Interviewer: What is the target?

Designer: A grass protein with a Bet v I/major latex protein domain. The binder is a nanobody, modelled against a site made of helices, strands and loops.

Interviewer: Here is the target: MKGSKSHELEADVSASELWAIYGTLRAAELLPELLPQVLAKTEVLSGDGGVGTILLLTFTQGGTGTEKFVKVDNENYVKEAVAIDGDMLKAGFLSYMIRLEIISKGPDSSVIRSTVEYEFDDGRAELEGLVSTEPLAAAAEVFSKPRSQPSSHVEWRRSYCSRDPDHVA

And the starting nanobody: QLQLVESGGGLVQAGGSLRLSCTASGSTAAMGWFRQGPGKEREFVASIIVVAGLTYYADSVKGRFTISRDNAKNTLYLQMNSLKSEDTAVYYCAAVEPGRFPFYPNHWGKGTRVTVSS

Co-folded model of the target and the binder:
Amino acid sequence: MKGSKSHELEADVSASELWAIYGTLRAAELLPELLPQVLAKTEVLSGDGGVGTILLLTFTQGGTGTEKFVKVDNENYVKEAVAIDGDMLKAGFLSYMIRLEIISKGPDSSVIRSTVEYEFDDGRAELEGLVSTEPLAAAAEVFSKPRSQPSSHVEWRRSYCSRDPDHVA
Amino acid sequence: QLQLVESGGGLVQAGGSLRLSCTASGSTAAMGWFRQGPGKEREFVASIIVVAGLTYYADSVKGRFTISRDNAKNTLYLQMNSLKSEDTAVYYCAAVEPGRFPFYPNHWGKGTRVTVSS
């Protein structure tokens, strides 16, 4: 069974500014800083941000994912990364791929489209419940903001989490 | 609305054992345990991805704690052996419903207190 889930965010940021983050290793550098509740760290195991780059993602509650960049299209602002190791493959996914697309809508306007494409055996339909665009949506939110506003000031993260346990009101 | 109810906390001597339980009111993609010690921030202890049976442990508890789940009872367990004074904390059950990111809990229990005396 093959499937796909997508999320889109309209951003008041130019496509070239967003691509400076998504199209380089800058995204990997920023994510543990801006989303520490999701990612504990990112490690570049190989590569410089182009095709063939391998990242190890360590999630805050202990999971991991290893992904390889298989497409980095600087003309069309498209990046594709495939899981080559980690928890999604261990759970039984036959393939798990992320596509990031930046679509220009004007000199100061873009859409960030994040897509998960996946495959698992037909007898494993319960794996559908593990597929989520939420981390990609969170990344899009923080990258669409000026850098002078780090994740500690972005309130939308509270709305996708019922409560941060350290900030119960 | 998914609800989580913990039990099993108490006072125990160092080197002893306790078993924590957490019952969920509905389906979960992942469940886990976090703890908050005196004067400390809440920290990860252990988790399980429900449909895959994959388990994860913080380095500080590996080899001493075992996470498990009874799927029929929708109940998560934490077997805590060889307890140390550093394990003194309020222990929180955490869960993620299906379709949400399984490594970021969005439901929390009220906690159960564990005190390890010297």
């Amino acid at each position: 069974m093959k499937g796909s889930k997508s999320h889109e965010l309209e951003a008041d940021v130019s496509a070239s500014e967003l691509w400076a983050i998504y199209g380089t290793l800058r995204a990997a550098e920023l994510l543990p800083e801006l989303l520490p509740q999701v990612l504990a760290k990112t490690e570049v195991l190989s590569g410089d941000g182009g095709v063939g780059t391998i990242l190890l993602l360590t999630f805050t509650q202990g999971g991991t994912g290893t992904e390889k960049f298989v497409k980095v299209d600087n003309e069309n602002y498209v990046k594709e990364a495939v899981a080559i190791d980690g928890d999604m493959l261990k759970a039984g996914f036959l393939s798990y791929m992320i596509r990031l697309e930046i679509i220009s809508k004007g000199p100061d306007s873009s859409v960030i489209r994040s897509t998960v494409e996946y495959e698992f055996d037909d007898g494993r339909a319960e794996l559908e419940g593990l597929v989520s665009t939420e981390p990609l949506a969170a990344a899009a939110e923080v990258f669409s903001k000026p850098r002078s506003q780090p994740s500690s000031h972005v309130e939308w993260r509270r709305s996708y989490c019922s409560r941060d346990p350290d900030h119960v009101a | 609305q998914l609800q989580l109810v913990e039990s099993g906390g108490g006072l125990v001597q160092a080197g002893g054992s306790l078993r924590l339980s957490c019952t969920a009111s509905g389906s979960t993609a992942a469940m886990g345990w976090f703890r908050q010690g005196p004067g400390k921030e809440r920290e990860f202890v252990a988790s399980i991805i429900v449909v895959a049976g994959l388990t994860y442990y913080a380095d500080s508890v590996k080899g001493r704690f075992t996470i498990s789940r009874d799927n029929a009872k929708n109940t998560l367990y934490l077997q805590m052996n060889s307890l140390k004074s550093e394990d003194t904390a309020v222990y929180y059950c955490a869960a993620v419903e299906p379709g949400r990111f399984p490594f970021y809990p969005n439901h929390w229990g009220k906690g159960t207190r564990v005190t390890v005396s010297s």

How should I read the trials?

Designer: Every structure and outcome is computed, not measured. Each trial is compared with the template, the best design so far. Numbering is sequential along each chain, not by an antibody scheme.

Interviewer: Take asparagine in place of binder Phe101, which touches target Phe59 and Pro135 and hydrogen-bonds through its backbone to Glu134. Does the variant hold on more tightly?

Designer: Seemingly not; its predicted grip loosens greatly. No reliable binding arrangement emerges. This template probably depends on the ring's nonpolar contacts.

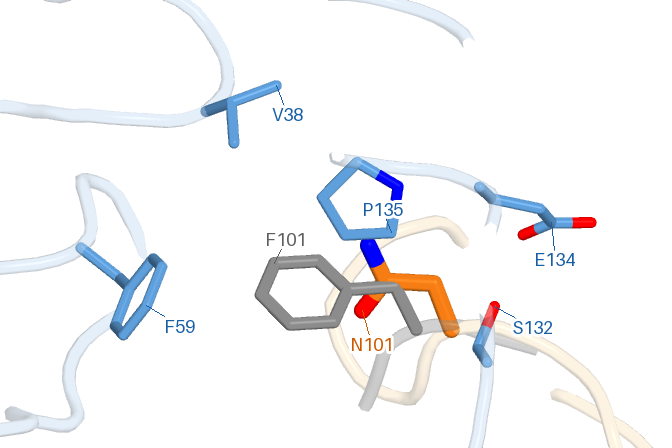
Binder Phe101 (gray) becomes asparagine (orange), with target Phe59, Glu134 and Pro135 (blue). Here and below, any dashes link polar atoms that lie close in one sampled model; only those that persist from model to model count as bonds in the text.

Interviewer: Binder Arg100 forms a salt bridge with target Glu134. Would threonine in its place give me a better binder?

Designer: No, a worse one is predicted. Threonine still touches Glu134, but the binder shifts and its Phe101 loses the backbone bond there. The charge pairing probably steadies this loop.

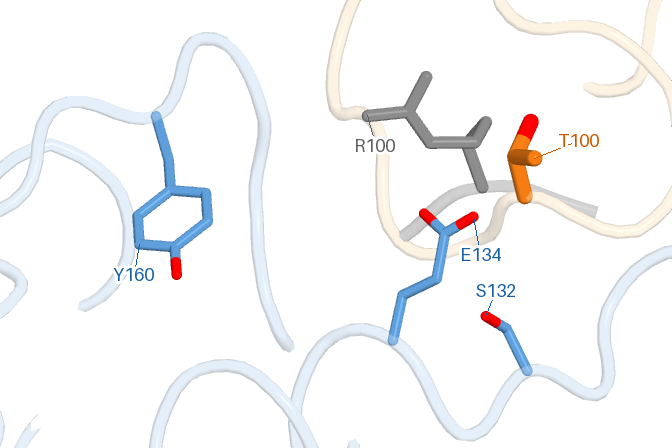
Threonine in place of Arg100, with target Ser132, Glu134 and Tyr160.

Interviewer: With isoleucine in place of binder Leu54 and histidine in place of Tyr56, is binding stronger or weaker?

Designer: Leucine touches target Lys90 and Ala91; tyrosine lies against target Gly62 and Gly63 and hydrogen-bonds to Asp87. The pair is predicted stronger and enters the template. Those contacts persist, and histidine adds a hydrogen bond to Gly62's backbone. That may help, though neither swap is tested alone.

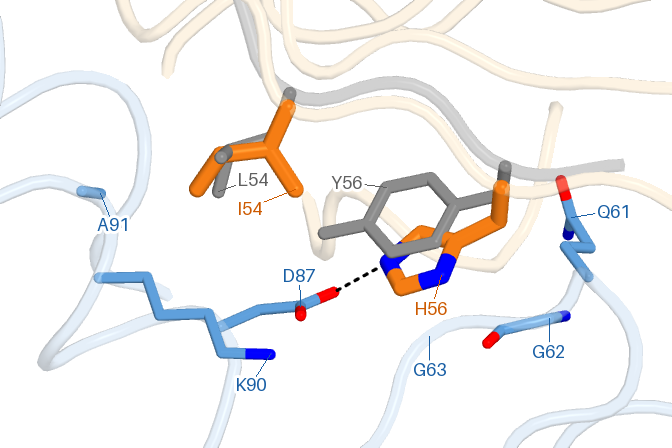
Isoleucine and histidine in place of Leu54 and Tyr56, with target Gly62, Asp87, Lys90 and Ala91.

Interviewer: Explain what valine in place of binder Ala52 and tryptophan in place of Phe103 do.

Designer: Alanine touches target Ala91, and phenylalanine meets target Phe59, Gly63 and Asp87. Predicted binding is about unchanged, so the template stays. Both keep their partners, and tryptophan adds target Met88 and a hydrogen bond to Asp87. Contacts lost by binder Ile49 and Phe101 may offset that.

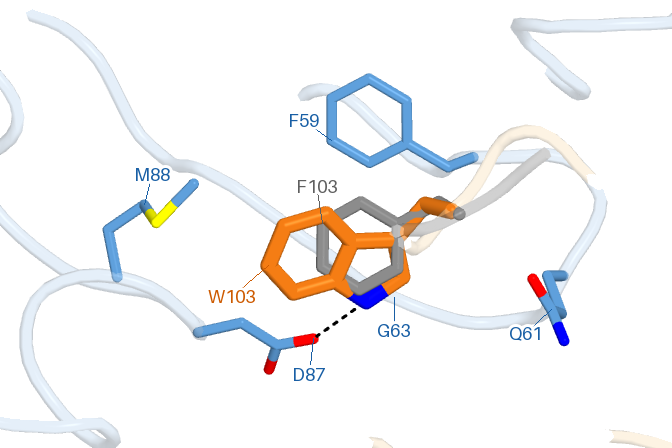
Tryptophan in place of Phe103, with target Phe59, Asp87 and Met88.

Interviewer: Binder Phe101 now rests against target Val38, Phe59 and Pro135. Is tyrosine in its place an upgrade or a downgrade?

Designer: Neither; the prediction is a sideways move, and it isn't kept. The binder shifts, with tyrosine meeting target Gln61 and Leu130 and hydrogen-bonding to Asp87. It apparently trades one set of contacts for another.

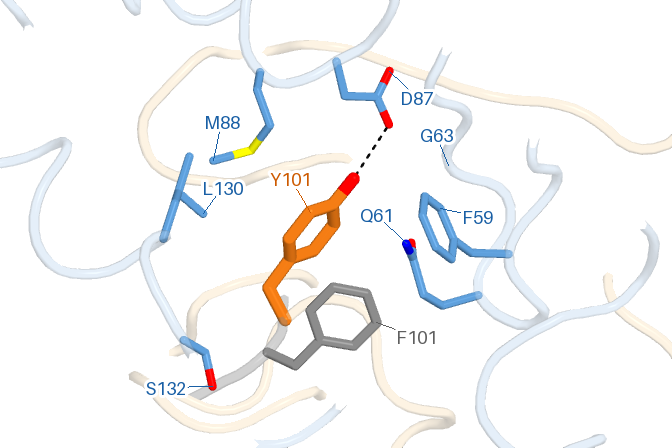
Tyrosine in place of Phe101, with target Gln61, Asp87 and Leu130.

Interviewer: Does the binder hold tighter with tyrosine in place of His56 and glycine in place of Phe103?

Designer: Histidine bonds to target Gly62 and Asp87, while phenylalanine covers target Phe59, Gly63 and Asp87. The modelled grip loosens greatly. The Gly62 bond disappears, and glycine offers only a backbone bond to target Gln61. Either loss could contribute.

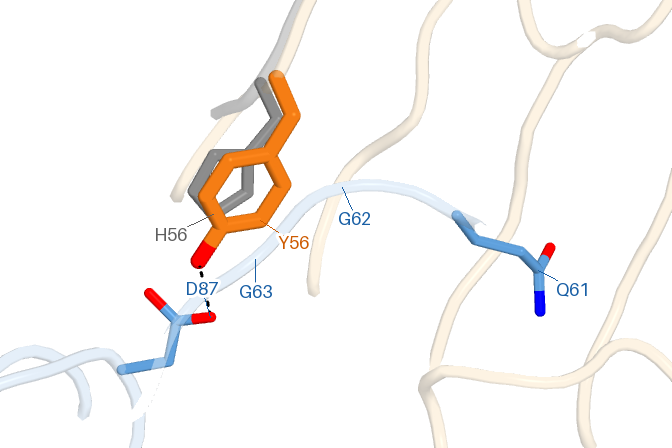
Tyrosine in place of His56, with target Gly62, Gly63 and Asp87.

Interviewer: Binder Phe101 and Phe103 both touch target Phe59. Would glutamate and methionine in their respective places make a better binder?

Designer: No, a far worse one is predicted. The binder moves, and neither residue reaches Phe59. Glutamate keeps target Pro135 and the backbone bond to Glu134; methionine only grazes target Gln61, Gly63 and Asp87. Lost aromatic contact and repulsion from Glu134 are plausible causes.

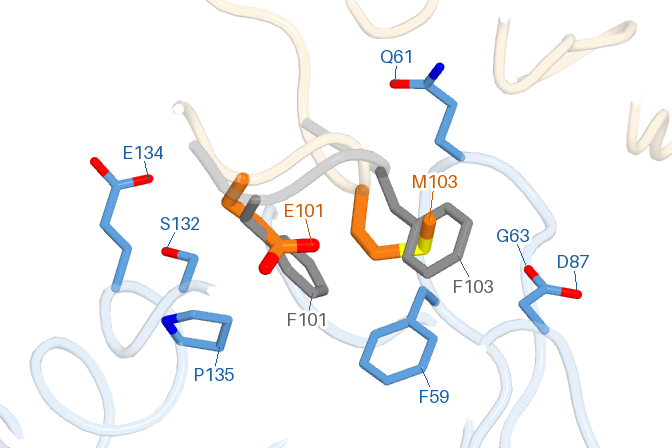
Glutamate and methionine in place of Phe101 and Phe103, with target Phe59, Asp87 and Glu134.

Interviewer: Binder Pro105 sits against target Gln61. With phenylalanine in its place, would you call the binder stronger or weaker?

Designer: Stronger, by prediction, and the swap joins the template. Phenylalanine keeps that contact and adds a backbone hydrogen bond to Gln61, while binder Tyr104 reaches target Trp156. Proline lacks an amide hydrogen and restricts the backbone, so replacing it may allow the bond.

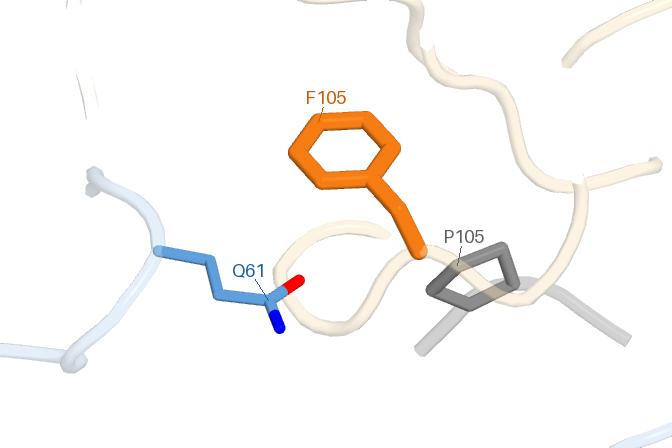
Phenylalanine in place of Pro105, with target Gln61.

Interviewer: Binder Ile49 touches target Asp87 and Leu130. What does tyrosine in its place do?

Designer: It severely impairs predicted binding. Tyrosine hydrogen-bonds to Asp87 but loses Leu130, and the binder shifts, taking its Phe103 off Asp87. The ring is probably too bulky here.

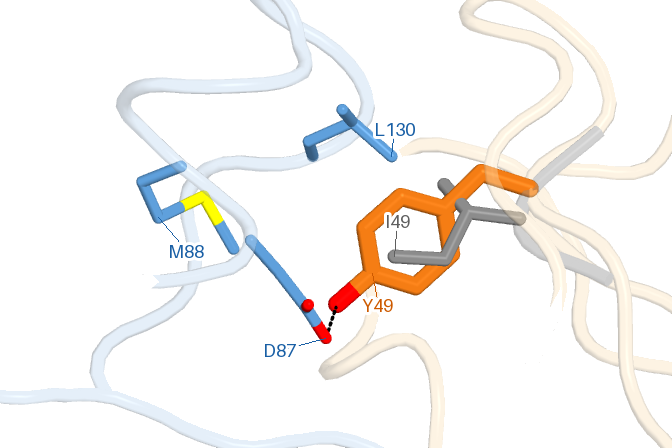
Tyrosine in place of Ile49, with target Asp87, Met88 and Leu130.

Interviewer: Binder Glu97 has no lasting contact with the target. Is arginine in its place an upgrade or a downgrade?

Designer: Neither, as modelled, so the template stands. Arginine finds no steady partner either, which probably explains why reversing the charge matters so little.

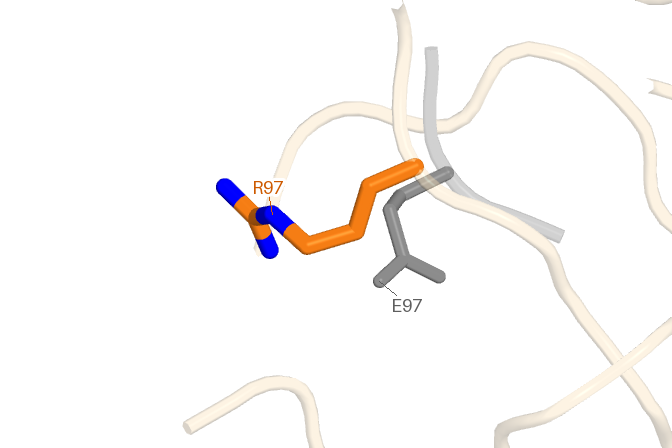
Arginine in place of Glu97, with no target residue near enough to draw.

Interviewer: Does alanine in place of binder Phe103, the ring against target Phe59, Gly63 and Asp87, tighten the hold?

Designer: Seemingly not; the predicted grip loosens. Alanine touches only target Gln61, the binder shifts, and its Tyr104 leaves target Gln37 and Trp156. A methyl group probably cannot fill the ring's space.

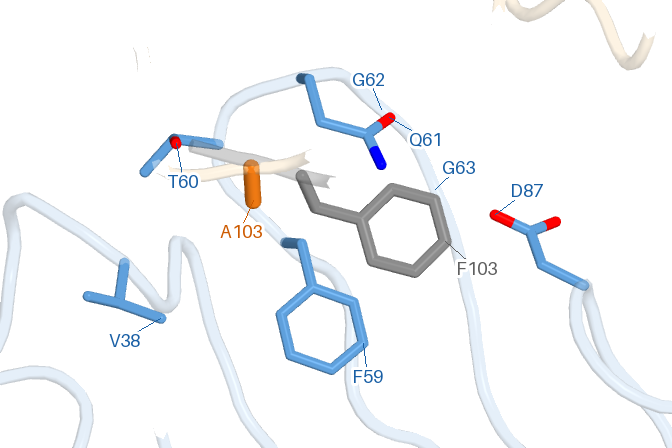
Alanine in place of Phe103, with target Phe59, Gln61 and Asp87.

Interviewer: Would glycine in place of that same Phe103 give me a better binder?

Designer: No, a far worse one is expected. Glycine merely brushes target Gln37 and Gln61, and binder Phe34, Phe101 and Tyr104 lose contacts as the complex rearranges. Added flexibility may compound the missing bulk.

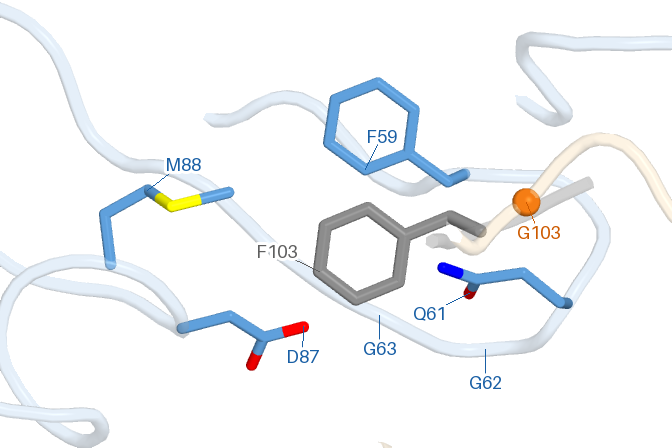
Glycine in place of Phe103, with target Phe59, Gln61 and Asp87.

Interviewer: Binder Ser47 just skims target Gln61. With glycine in its place, is binding stronger or weaker?

Designer: Weaker, in the prediction. Glycine makes no stable contact, and binder Phe101 loses target Val38. These small changes don't clearly explain the result.

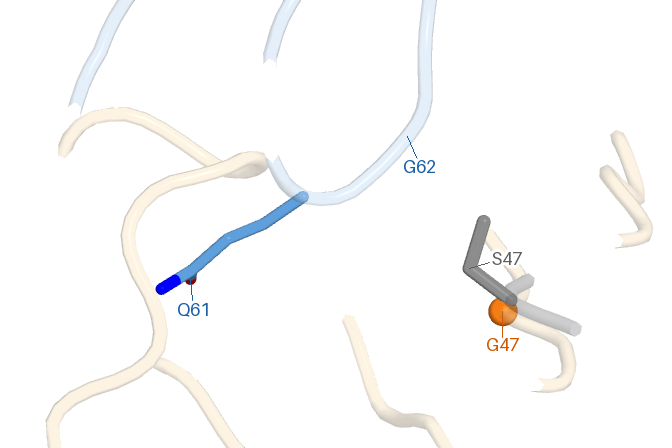
Glycine in place of Ser47, with target Gln61 and Gly62.

Interviewer: Explain the effect of tryptophan in place of binder Phe103 with phenylalanine in place of Tyr104.

Designer: Phe103 meets target Phe59, Gly63 and Asp87; Tyr104 meets target Gln37, Val38, Gln61 and Trp156. The pair impairs predicted binding. Tryptophan keeps its neighbours and bonds to target Gly62's backbone, while Phe104 retains only Val38 and moves to target Glu134 and Pro135. Tyrosine's hydroxyl may help position that ring, but this trial doesn't isolate it.

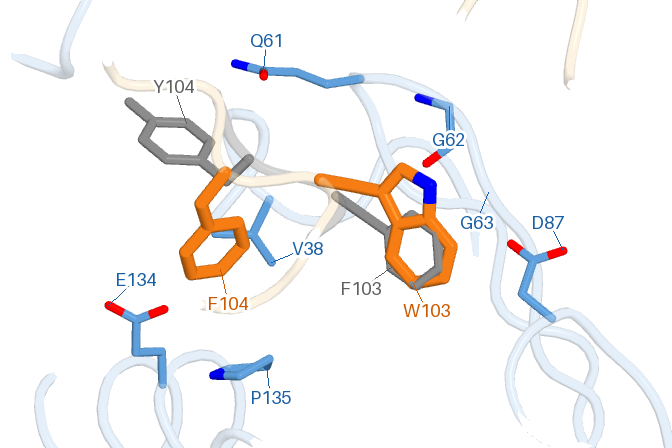
Tryptophan and phenylalanine in place of Phe103 and Tyr104, with target Val38, Gly62, Glu134 and Pro135.

Interviewer: Is asparagine in place of binder Phe101 with tryptophan in place of Phe103 an upgrade or a downgrade?

Designer: Phe101 touches target Val38, Phe59, Pro135 and Trp156, and Phe103 sits as before. The pair is a predicted upgrade and enters the template. Asparagine keeps Pro135 and the backbone bond to target Glu134. Tryptophan contacts target Phe59 and Met88 and hydrogen-bonds to Asp87.

Asparagine alone fares very badly in the starting design, so context matters. Perhaps the smaller residue lets tryptophan settle against Phe59, though the other swaps carried forward may also contribute.

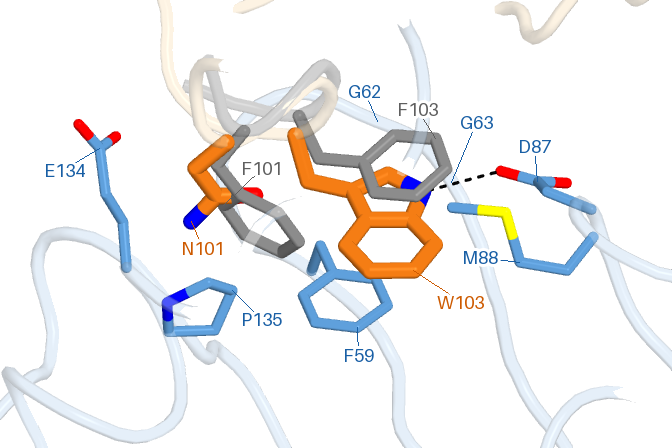
Asparagine and tryptophan in place of Phe101 and Phe103, with target Phe59, Asp87, Met88 and Pro135.

Interviewer: Does the binder hold tighter with tryptophan in place of Tyr104 and tyrosine in place of Phe105?

Designer: Both old residues touch target Gln61, and Tyr104 also meets target Gln37 and Val38. The computed grip loosens greatly. Tyr105 preserves its position's contacts, but tryptophan leaves both glutamines, keeping Val38 and reaching target Ala138. Binder Gly99 loses its bond to target Ser132. The larger ring may distort the loop, though either swap could be responsible.

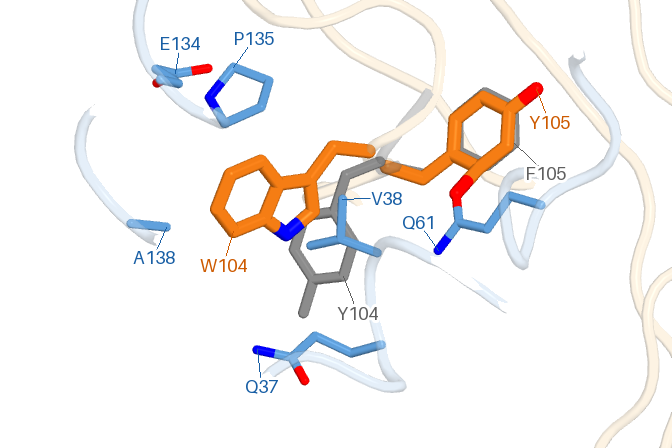
Tryptophan and tyrosine in place of Tyr104 and Phe105, with target Gln37, Val38, Gln61 and Ala138.

Interviewer: Which design comes out best?

Designer: The one carrying Ile54, His56, Asn101, Trp103 and Phe105. It is predicted to bind far better than the start, with a confidently modelled interface: QLQLVESGGGLVQAGGSLRLSCTASGSTAAMGWFRQGPGKEREFVASIIVVAGITHYADSVKGRFTISRDNAKNTLYLQMNSLKSEDTAVYYCAAVEPGRNPWYFNHWGKGTRVTVSS

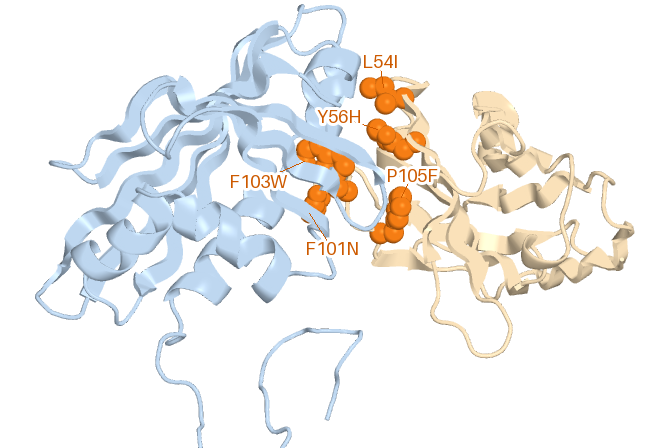
The final complex, with the target pale blue, the binder pale orange and the changed side chains as orange spheres.

Interviewer: What does this target want from a binder?

Designer: The predictions favor a large aromatic at binder position 103, against target Phe59 and Asp87, best as tryptophan paired with Asn101. On the binder they also favor Ile49 against target Leu130, Ile54 and His56 together around target Asp87, and positively charged Arg100 opposite target Glu134. Binder Tyr104 suits target Gln37 and Val38, while Phe105 offers a backbone bond to target Gln61.

They disfavor small residues at binder position 103, tyrosine at 49, glycine at 47, and removing the ring at 101 without a compensating change. An extra hydrogen bond is not expected to help if the surrounding fit is lost.